# Designing a minibinder for a Deinococcus DUF302 domain-containing protein

Target sequence: MTDFALKRTVEADVDAVLERLKTALLAEGLGVLYSLEFSDIIAEKTGHQLPNRVVGFGVCSPDLARQALEFDPSIAALLPCGAFVIGTQNGTEVGFLDPALALGLTGNEALGPLGDQAKTMFQRVLAAV

Starting binder: STLRERVLAQLYKRIAFYDREEAEEKAEEFRERSEDELSLEELADVAAELLAEFVAELDGGDEEAAKALLKKAIIRSVRENQ

This is the structural model for those sequences.
């Protein structure tokens, strides 16, 4: 089974990690387009409490998104890149969908360098949280 | 373009993602606090201070730690975009 996420566990609570993540994203020229408290949403809509707090985000590099969409506008289905923060017993897990895998779904080898660039940016973000 | 202008562009685009009016205000402050003769490190120091202020206004947090990270990122971005 292929691991689809770049991720790291941080010894801090979810709110501290969320704050540090926003700064690390800004440092890379990335921004957050949306944020979803999935655990709250699921509890409200279904009555079921997930065992962990789960926050999902859409993150965007406008420059990389422009380049991807110029290659193929249907890449909009893969954007913005998914990110998550999960509260666990062992700390807070933070991660991103691997953009090299995501762009690989297109089958377009010309997108390889773009995916590698995005992956490097996300790895720097994870290291800085 | 000058080093000063290139550093300003990096400051501006990061804020403008969220708030173009704030980006203009911070750009003006950057011009007031800097001059063309400053080194890349000195220019990045001014820009990182302004970015750290912006980040603190959004969510709070440790402005000092944010400044160090942001300065390093700005320097890298300017060098890569030459």
């Amino acid at each position: 089974m292929t691991d689809f996420a770049l991720k790291r566990t941080v010894e801090a609570d979810v709110d501290a990690v969320l704050e540090r993540l926003k700064t690390a994203l800004l440092a890379e020229g990335l921004g957050v387009l949306y944020s979803l408290e999935f655990s709250d949403i699921i509890a409200e809509k279904t009555g079921h409490q997930l065992p962990n707090r789960v926050v999902g985000f859409g993150v965007c590099s406008p420059d990389l998104a422009r380049q991807a969409l110029e290659f193929d506008p249907s890449i909009a289905a893969l954007l913005p890149c998914g990110a998550f923060v999960i509260g666990t017993q062992n700390g807070t897990e933070v991660g991103f969908l691997d953009p090299a895998l995501a762009l690989g779904l297109t089958g377009n080898e010309a997108l390889g360098p773009l995916g590698d660039q995005a992956k490097t940016m996300f790895q720097r973000v994870l290291a800085a949280v | 373009s000058t080093l000063r202008e290139r550093v300003l562009a990096q400051l501006y685009k990061r804020i403008a993602f969220y708030d173009r009016e704030e980006a203009e205000e911070k750009a003006e402050e950057f011009r007031e606090r800097s001059e063309d003769e400053l080194s890349l490190e000195e220019l990045a120091d001014v820009a990182a201070e302004l970015l750290a202020e912006f980040v603190a206004e959004l969510d709070g947090g440790d402005e000092e730690a944010a400044k160090a990270l942001l300065k390093k990122a700005i320097i890298r971005s300017v060098r890569e975009n030459q």

All structures and outcomes here come from computed predictions, not measured affinities.

## 1. Binder positions 66 and 76

Are Ala66→Gly and Arg76→Lys, in helix 4, expected to increase affinity? No, a large decrease is expected, so the starting binder remains the baseline, the best design so far.

Lys76 loses arginine's salt bridge to target Glu28 yet stays near the like-charged target Arg124, and binder Lys13 loses its bridge to target Asp63. Gly66 still grazes target Thr23 but may loosen the helix.

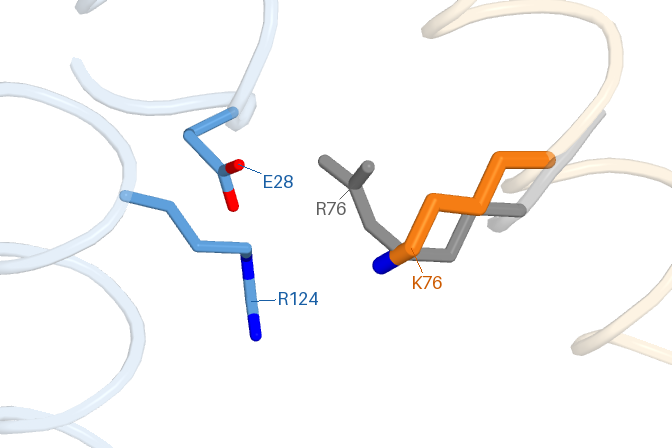
Arg76→Lys beside target Glu28 and Arg124, with the old side chain gray, the new one orange and target residues blue. Throughout, dashed lines are the polar contacts of just the one model drawn; a bond that most other predictions lack is treated as absent in the text.

## 2. Binder positions 14 and 17

Would Arg14→Met and Phe17→His, in helix 1, change binding? Yes, it is predicted to be far weaker.

The binder can no longer be placed reliably. Arg14 hydrogen-bonds to the backbone of target Leu26 and Ala27, which methionine's side chain cannot do. Phe17 covers target Gly31, Val32, Leu33, Cys60 and Pro62, a largely nonpolar patch that probably suits histidine less.

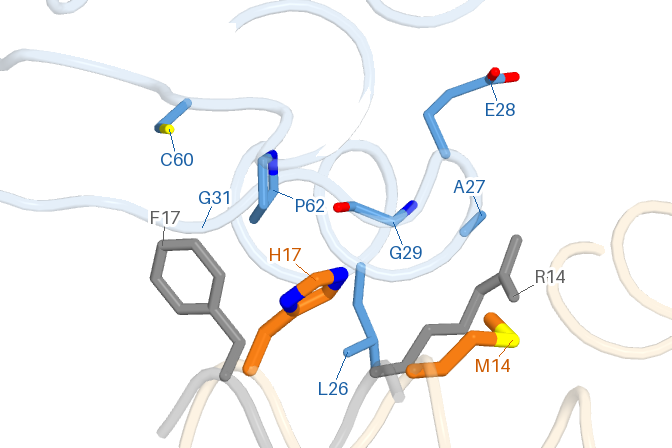
Arg14→Met and Phe17→His near target Leu26, Ala27, Gly31 and Pro62.

## 3. Binder positions 18 and 70

How do Tyr18→Arg and Leu70→Val affect binding? They erode it severely in the prediction.

No dependable binding arrangement emerges. In the baseline, Tyr18 lies against target Gly31 and hydrogen-bonds to the Val32 backbone, while Leu70 meets target Leu26 and Ala27. Losing either the ring or leucine's reach could be responsible.

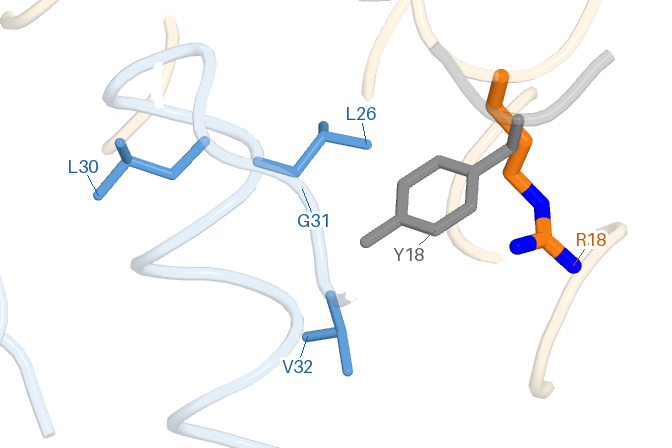
Tyr18→Arg near target Leu26, Gly31 and Val32.

## 4. Binder positions 51 and 54

If we make Leu51→Ile and Phe54→Met, in helix 3, do we lose affinity? Yes, predicted affinity falls.

Ile51 meets target Leu26 more fully than leucine does, but Met54 gives up phenylalanine's light touch there, and binder Arg14 stops resting against that side chain. One closer contact apparently fails to compensate.

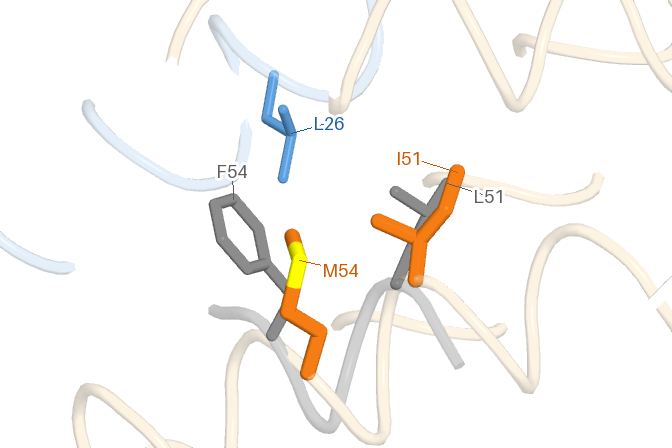
Leu51→Ile and Phe54→Met beside target Leu26.

## 5. Binder position 59

Is Asp59→Phe, in helix 3, expected to increase affinity? Yes, an increase is expected, and this becomes the baseline.

The salt bridge to target Lys22 disappears, but the ring still lies against that lysine, and binder Val55 settles onto target Thr23 and Leu26. Nonpolar contact here seems to outweigh the lost charge pair, even though the binder's Lys13 bridge and Leu70's contact with target Leu26 also go.

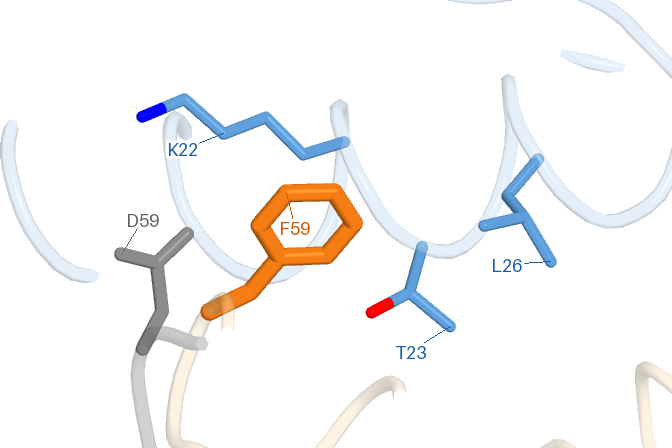
Asp59→Phe beside target Lys22, Thr23 and Leu26.

## 6. Binder positions 55 and 60

Would Val55→His and Gly60→Asn change binding? Yes, the modelled binding is much weaker.

His55 keeps valine's contacts and adds a hydrogen bond to target Thr23, while Asn60 loses glycine's faint contact with target Glu19, and binder Tyr18 leaves target Leu26. Histidine may be too bulky, or the loop at 60 may need glycine's flexibility.

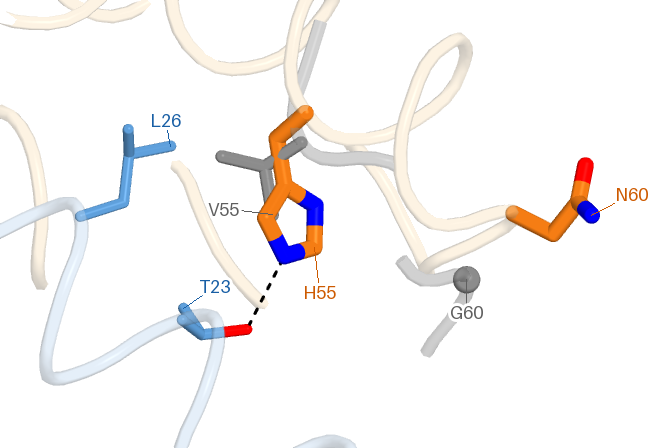
Val55→His and Gly60→Asn with target Thr23 and Leu26.

## 7. Binder positions 18 and 76

What do Tyr18→Asn and Arg76→Asp do to binding? They are predicted to weaken it greatly.

The complex becomes too uncertain to read. Asparagine probably cannot span tyrosine's contacts with target Leu26, Gly31 and Val32. Aspartate might suit target Arg124, but it would repel Glu28, arginine's former partner.

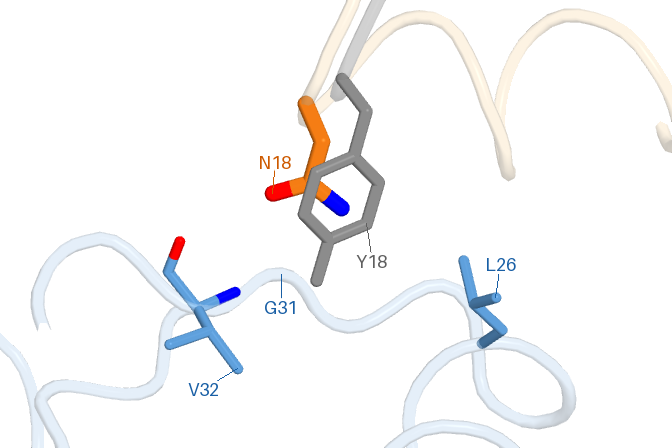
Tyr18→Asn near target Leu26, Gly31 and Val32.

## 8. Binder positions 59 and 60

Do Phe59→Ile and Gly60→Lys cost affinity? Yes, computed affinity drops sharply.

Ile59 still meets target Lys22, and Lys60 only brushes target Glu19, forming no salt bridge. Binder Val55 loses target Leu26 while Leu70 regains it. These modest shifts leave the size of the drop unexplained.

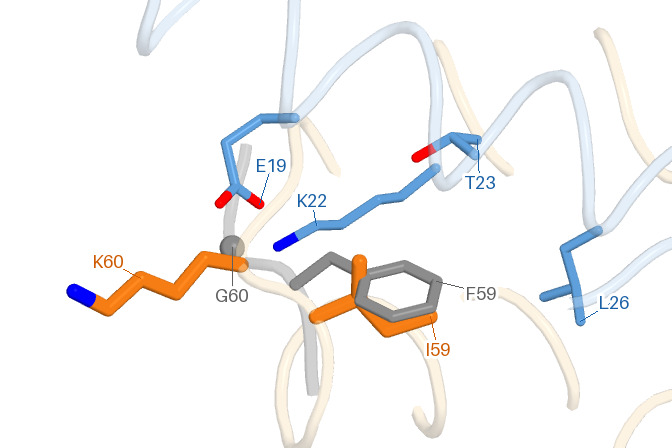
Phe59→Ile and Gly60→Lys near target Glu19, Lys22, Thr23 and Leu26.

## 9. Binder positions 65 and 73

Are Ala65→Arg and Ala73→Gly, in helix 4, expected to raise affinity? Yes, a rise is expected, and both enter the baseline.

Ala65 has no lasting target contact, whereas arginine hydrogen-bonds to the backbone of target Ala128 and lies along target Arg20 despite their like charges. Gly73 retains only a light touch on target Ala27. Arginine's reach is a plausible explanation, though the replacements are not separated.

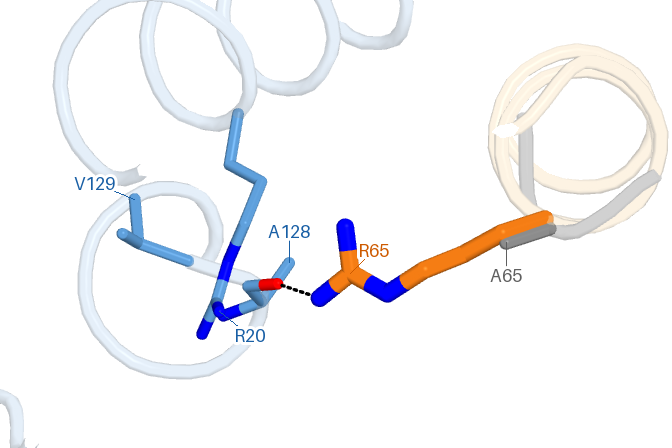
Ala65→Arg beside target Arg20, Ala128 and Val129.

## 10. Binder position 51

Would Leu51→Met alter binding? Yes, weaker binding is predicted.

Methionine turns a glancing contact with target Leu26 into a full one, but binder Leu69 loses target Thr23 and Ala24. The new side chain may shift how helix 4 sits.

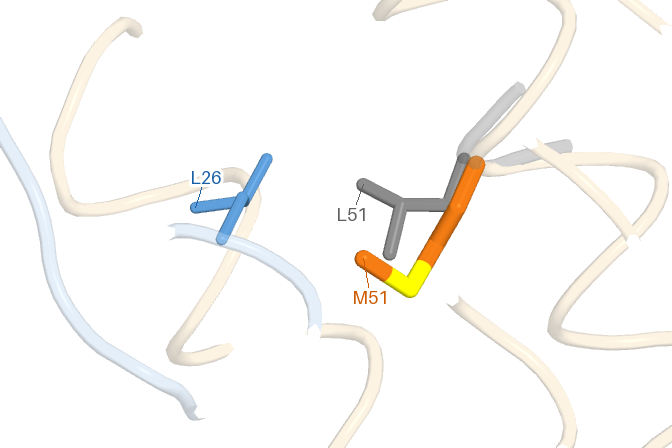
Leu51→Met beside target Leu26.

## 11. Binder positions 55 and 56

How do Val55→Ala and Ala56→Val affect binding? They boost predicted binding, and both join the baseline.

Ala55 gives up valine's contact with target Thr23 and just brushes Leu26, while position 56 still has no lasting target contact. Binder Phe59 now reaches target Thr23, and Leu51 closes on target Leu26 as Tyr18 leaves it. The smaller residue at 55 may let its neighbors approach.

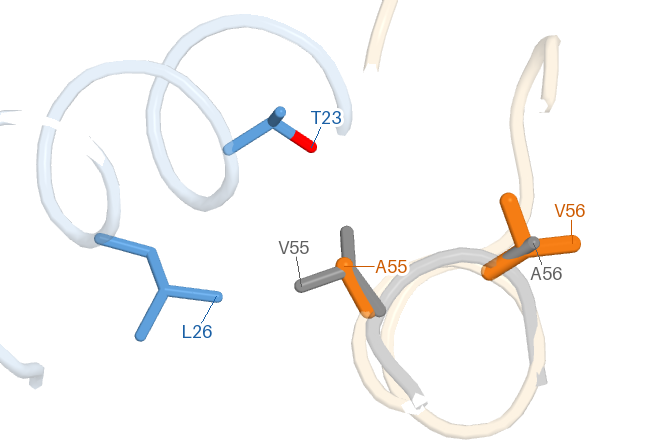
Val55→Ala and Ala56→Val near target Thr23 and Leu26.

## 12. Binder positions 14 and 70

If we make Arg14→Phe and Leu70→Gln, do we lose affinity? Yes, predicted affinity falls steeply.

No trustworthy placement is found. Phenylalanine cannot supply arginine's hydrogen bonds to the backbone of target Leu26 and Ala27, and glutamine brings a polar group where leucine meets those same nonpolar residues. Either could matter.

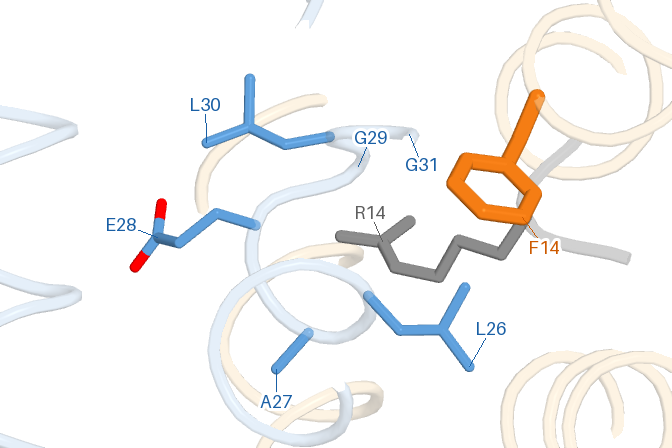
Arg14→Phe near target Leu26, Ala27 and Gly29.

## 13. Binder positions 59 and 65

Are Phe59→Asp and Arg65→Ala expected to increase affinity? No, a decrease is expected.

Both restore starting residues. Asp59 recovers the salt bridge to target Lys22 but lacks the ring's contacts with Thr23 and Leu26, and Ala65 reaches neither target Arg20 nor Ala128. The bridge apparently cannot offset these losses.

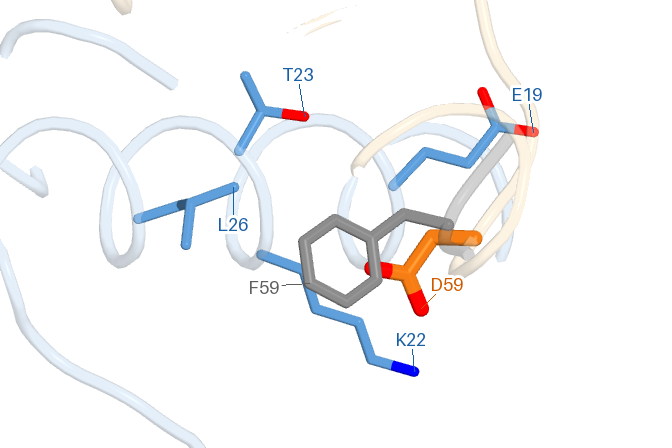
Phe59→Asp near target Lys22, Thr23 and Leu26.

## 14. Binder positions 55 and 69

Would Ala55→Ser and Leu69→His change binding? Yes, it is modelled as weaker.

Ser55 only skims target Thr23 and Leu26. His69 keeps target Ala24 and gains Ala27 but loses Thr23 and Ala128. Binder Phe59 also leaves target Thr23, and Arg65 loses its backbone hydrogen bond, suggesting that the more polar pair fits less snugly.

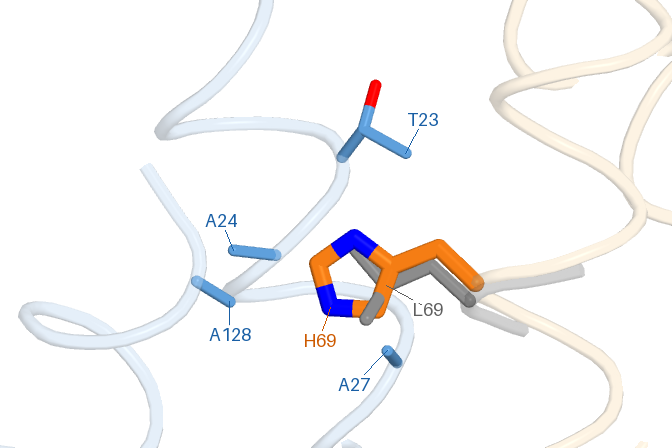
Leu69→His among target Thr23, Ala24, Ala27 and Ala128.

## 15. Binder position 59

What does Phe59→Glu do to binding? It erodes predicted binding heavily.

Glutamate forms a salt bridge with target Lys22 but loses the ring's contacts with Thr23 and Leu26. As a lone replacement, it supports the inference that covering this helix matters more than pairing charges.

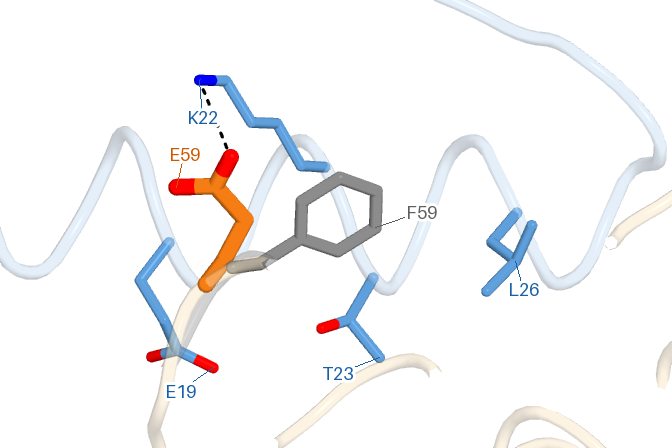
Phe59→Glu near target Lys22, Thr23 and Leu26.

## 16. Binder positions 14 and 17

Do we lose affinity with Arg14→Ser and Phe17→His? Yes, a large loss is predicted.

Short Ser14 merely grazes target Leu26, without arginine's backbone hydrogen bonds. His17 keeps target Gly31 and hydrogen-bonds to the Val32 backbone, but abandons Leu33, Cys60 and Pro62. The new bond seems a poor trade.

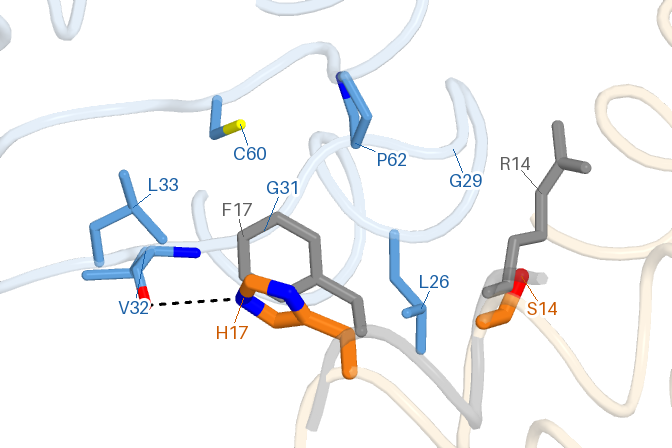
Arg14→Ser and Phe17→His near target Leu26, Gly31, Val32 and Pro62.

## 17. Binder position 69

Is Leu69→Phe expected to increase affinity? No, a large decrease is expected.

The ring keeps target Ala128 but loses Thr23 and Ala24. As in design 14, binder Phe59 leaves target Thr23 and Arg65 loses its hydrogen bond. Rings probably fit this spot less well than branched leucine does.

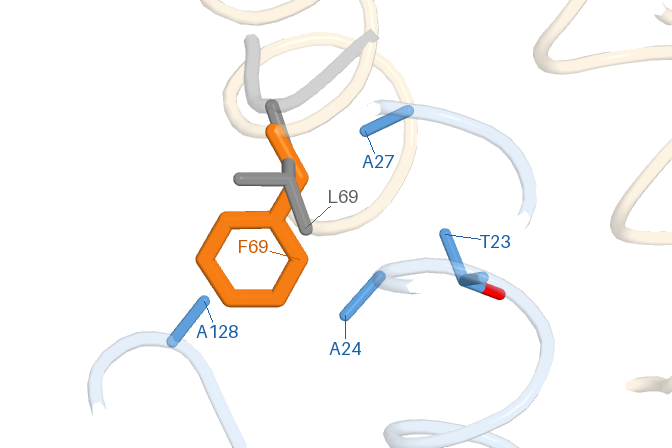
Leu69→Phe among target Thr23, Ala24, Ala27 and Ala128.

## 18. Binder positions 17 and 55

Would Phe17→Arg and Ala55→Val change binding? Yes, it is predicted to be much weaker.

Arg17 hydrogen-bonds to the backbone of target Gly29 but keeps only Gly31 from phenylalanine's patch, and binder Tyr18 loses target Gly31 and Val32. Val55 regains target Thr23. A charged chain seems ill-suited to that patch, though valine may share the blame.

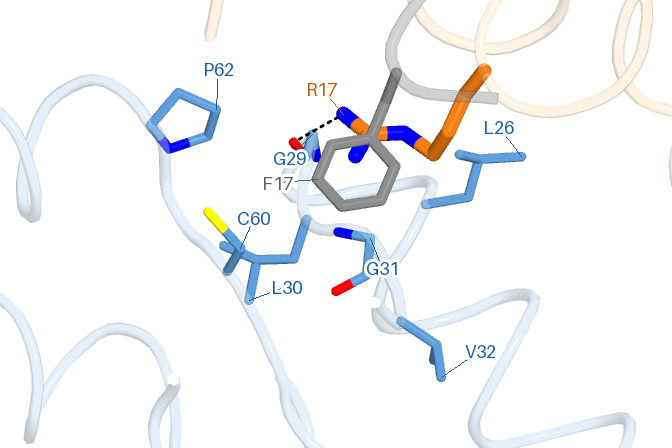
Phe17→Arg near target Gly29, Gly31, Val32 and Pro62.

## What the predictions favor

The best binder is design 11, which carries Val55→Ala, Ala56→Val, Asp59→Phe, Ala65→Arg and Ala73→Gly. It is predicted to bind far better than the starting binder, with a confidently modelled interface.

Final binder: STLRERVLAQLYKRIAFYDREEAEEKAEEFRERSEDELSLEELADVAAELLAEFAVELFGGDEERAKALLKKGIIRSVRENQ

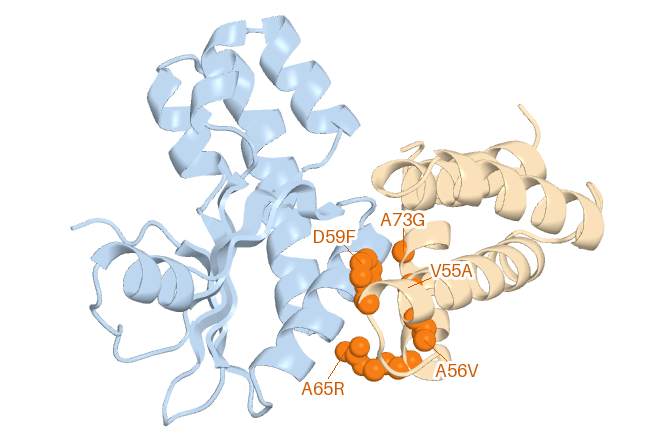
The final complex, with the target pale blue, the binder pale orange and side chains that differ from the start as orange spheres.

In binder helix 1, the predictions favor Arg14 for hydrogen bonds to the backbone of target Leu26 and Ala27, Phe17 for the nonpolar patch around target Leu33 and Pro62, and Tyr18 for target Gly31 and Val32. These positions change only in paired replacements, so their individual importance is inferred.

Against the target helix spanning Lys22 to Ala27, the predictions favor nonpolar binder side chains of the right shape: an aromatic ring at 59 and leucines at 51, 69 and 70, with small Ala55 alongside Val56. Long Arg65 reaches the target's Ala128 backbone. Arg76 rests against target Arg124, though its original salt bridge is absent from the final model.

The predictions disfavor acids at binder position 59, rings at 69 and methionine at 51, and, less certainly, replacing Gly60. Above all, they discourage trading broad nonpolar contact for an isolated salt bridge or hydrogen bond.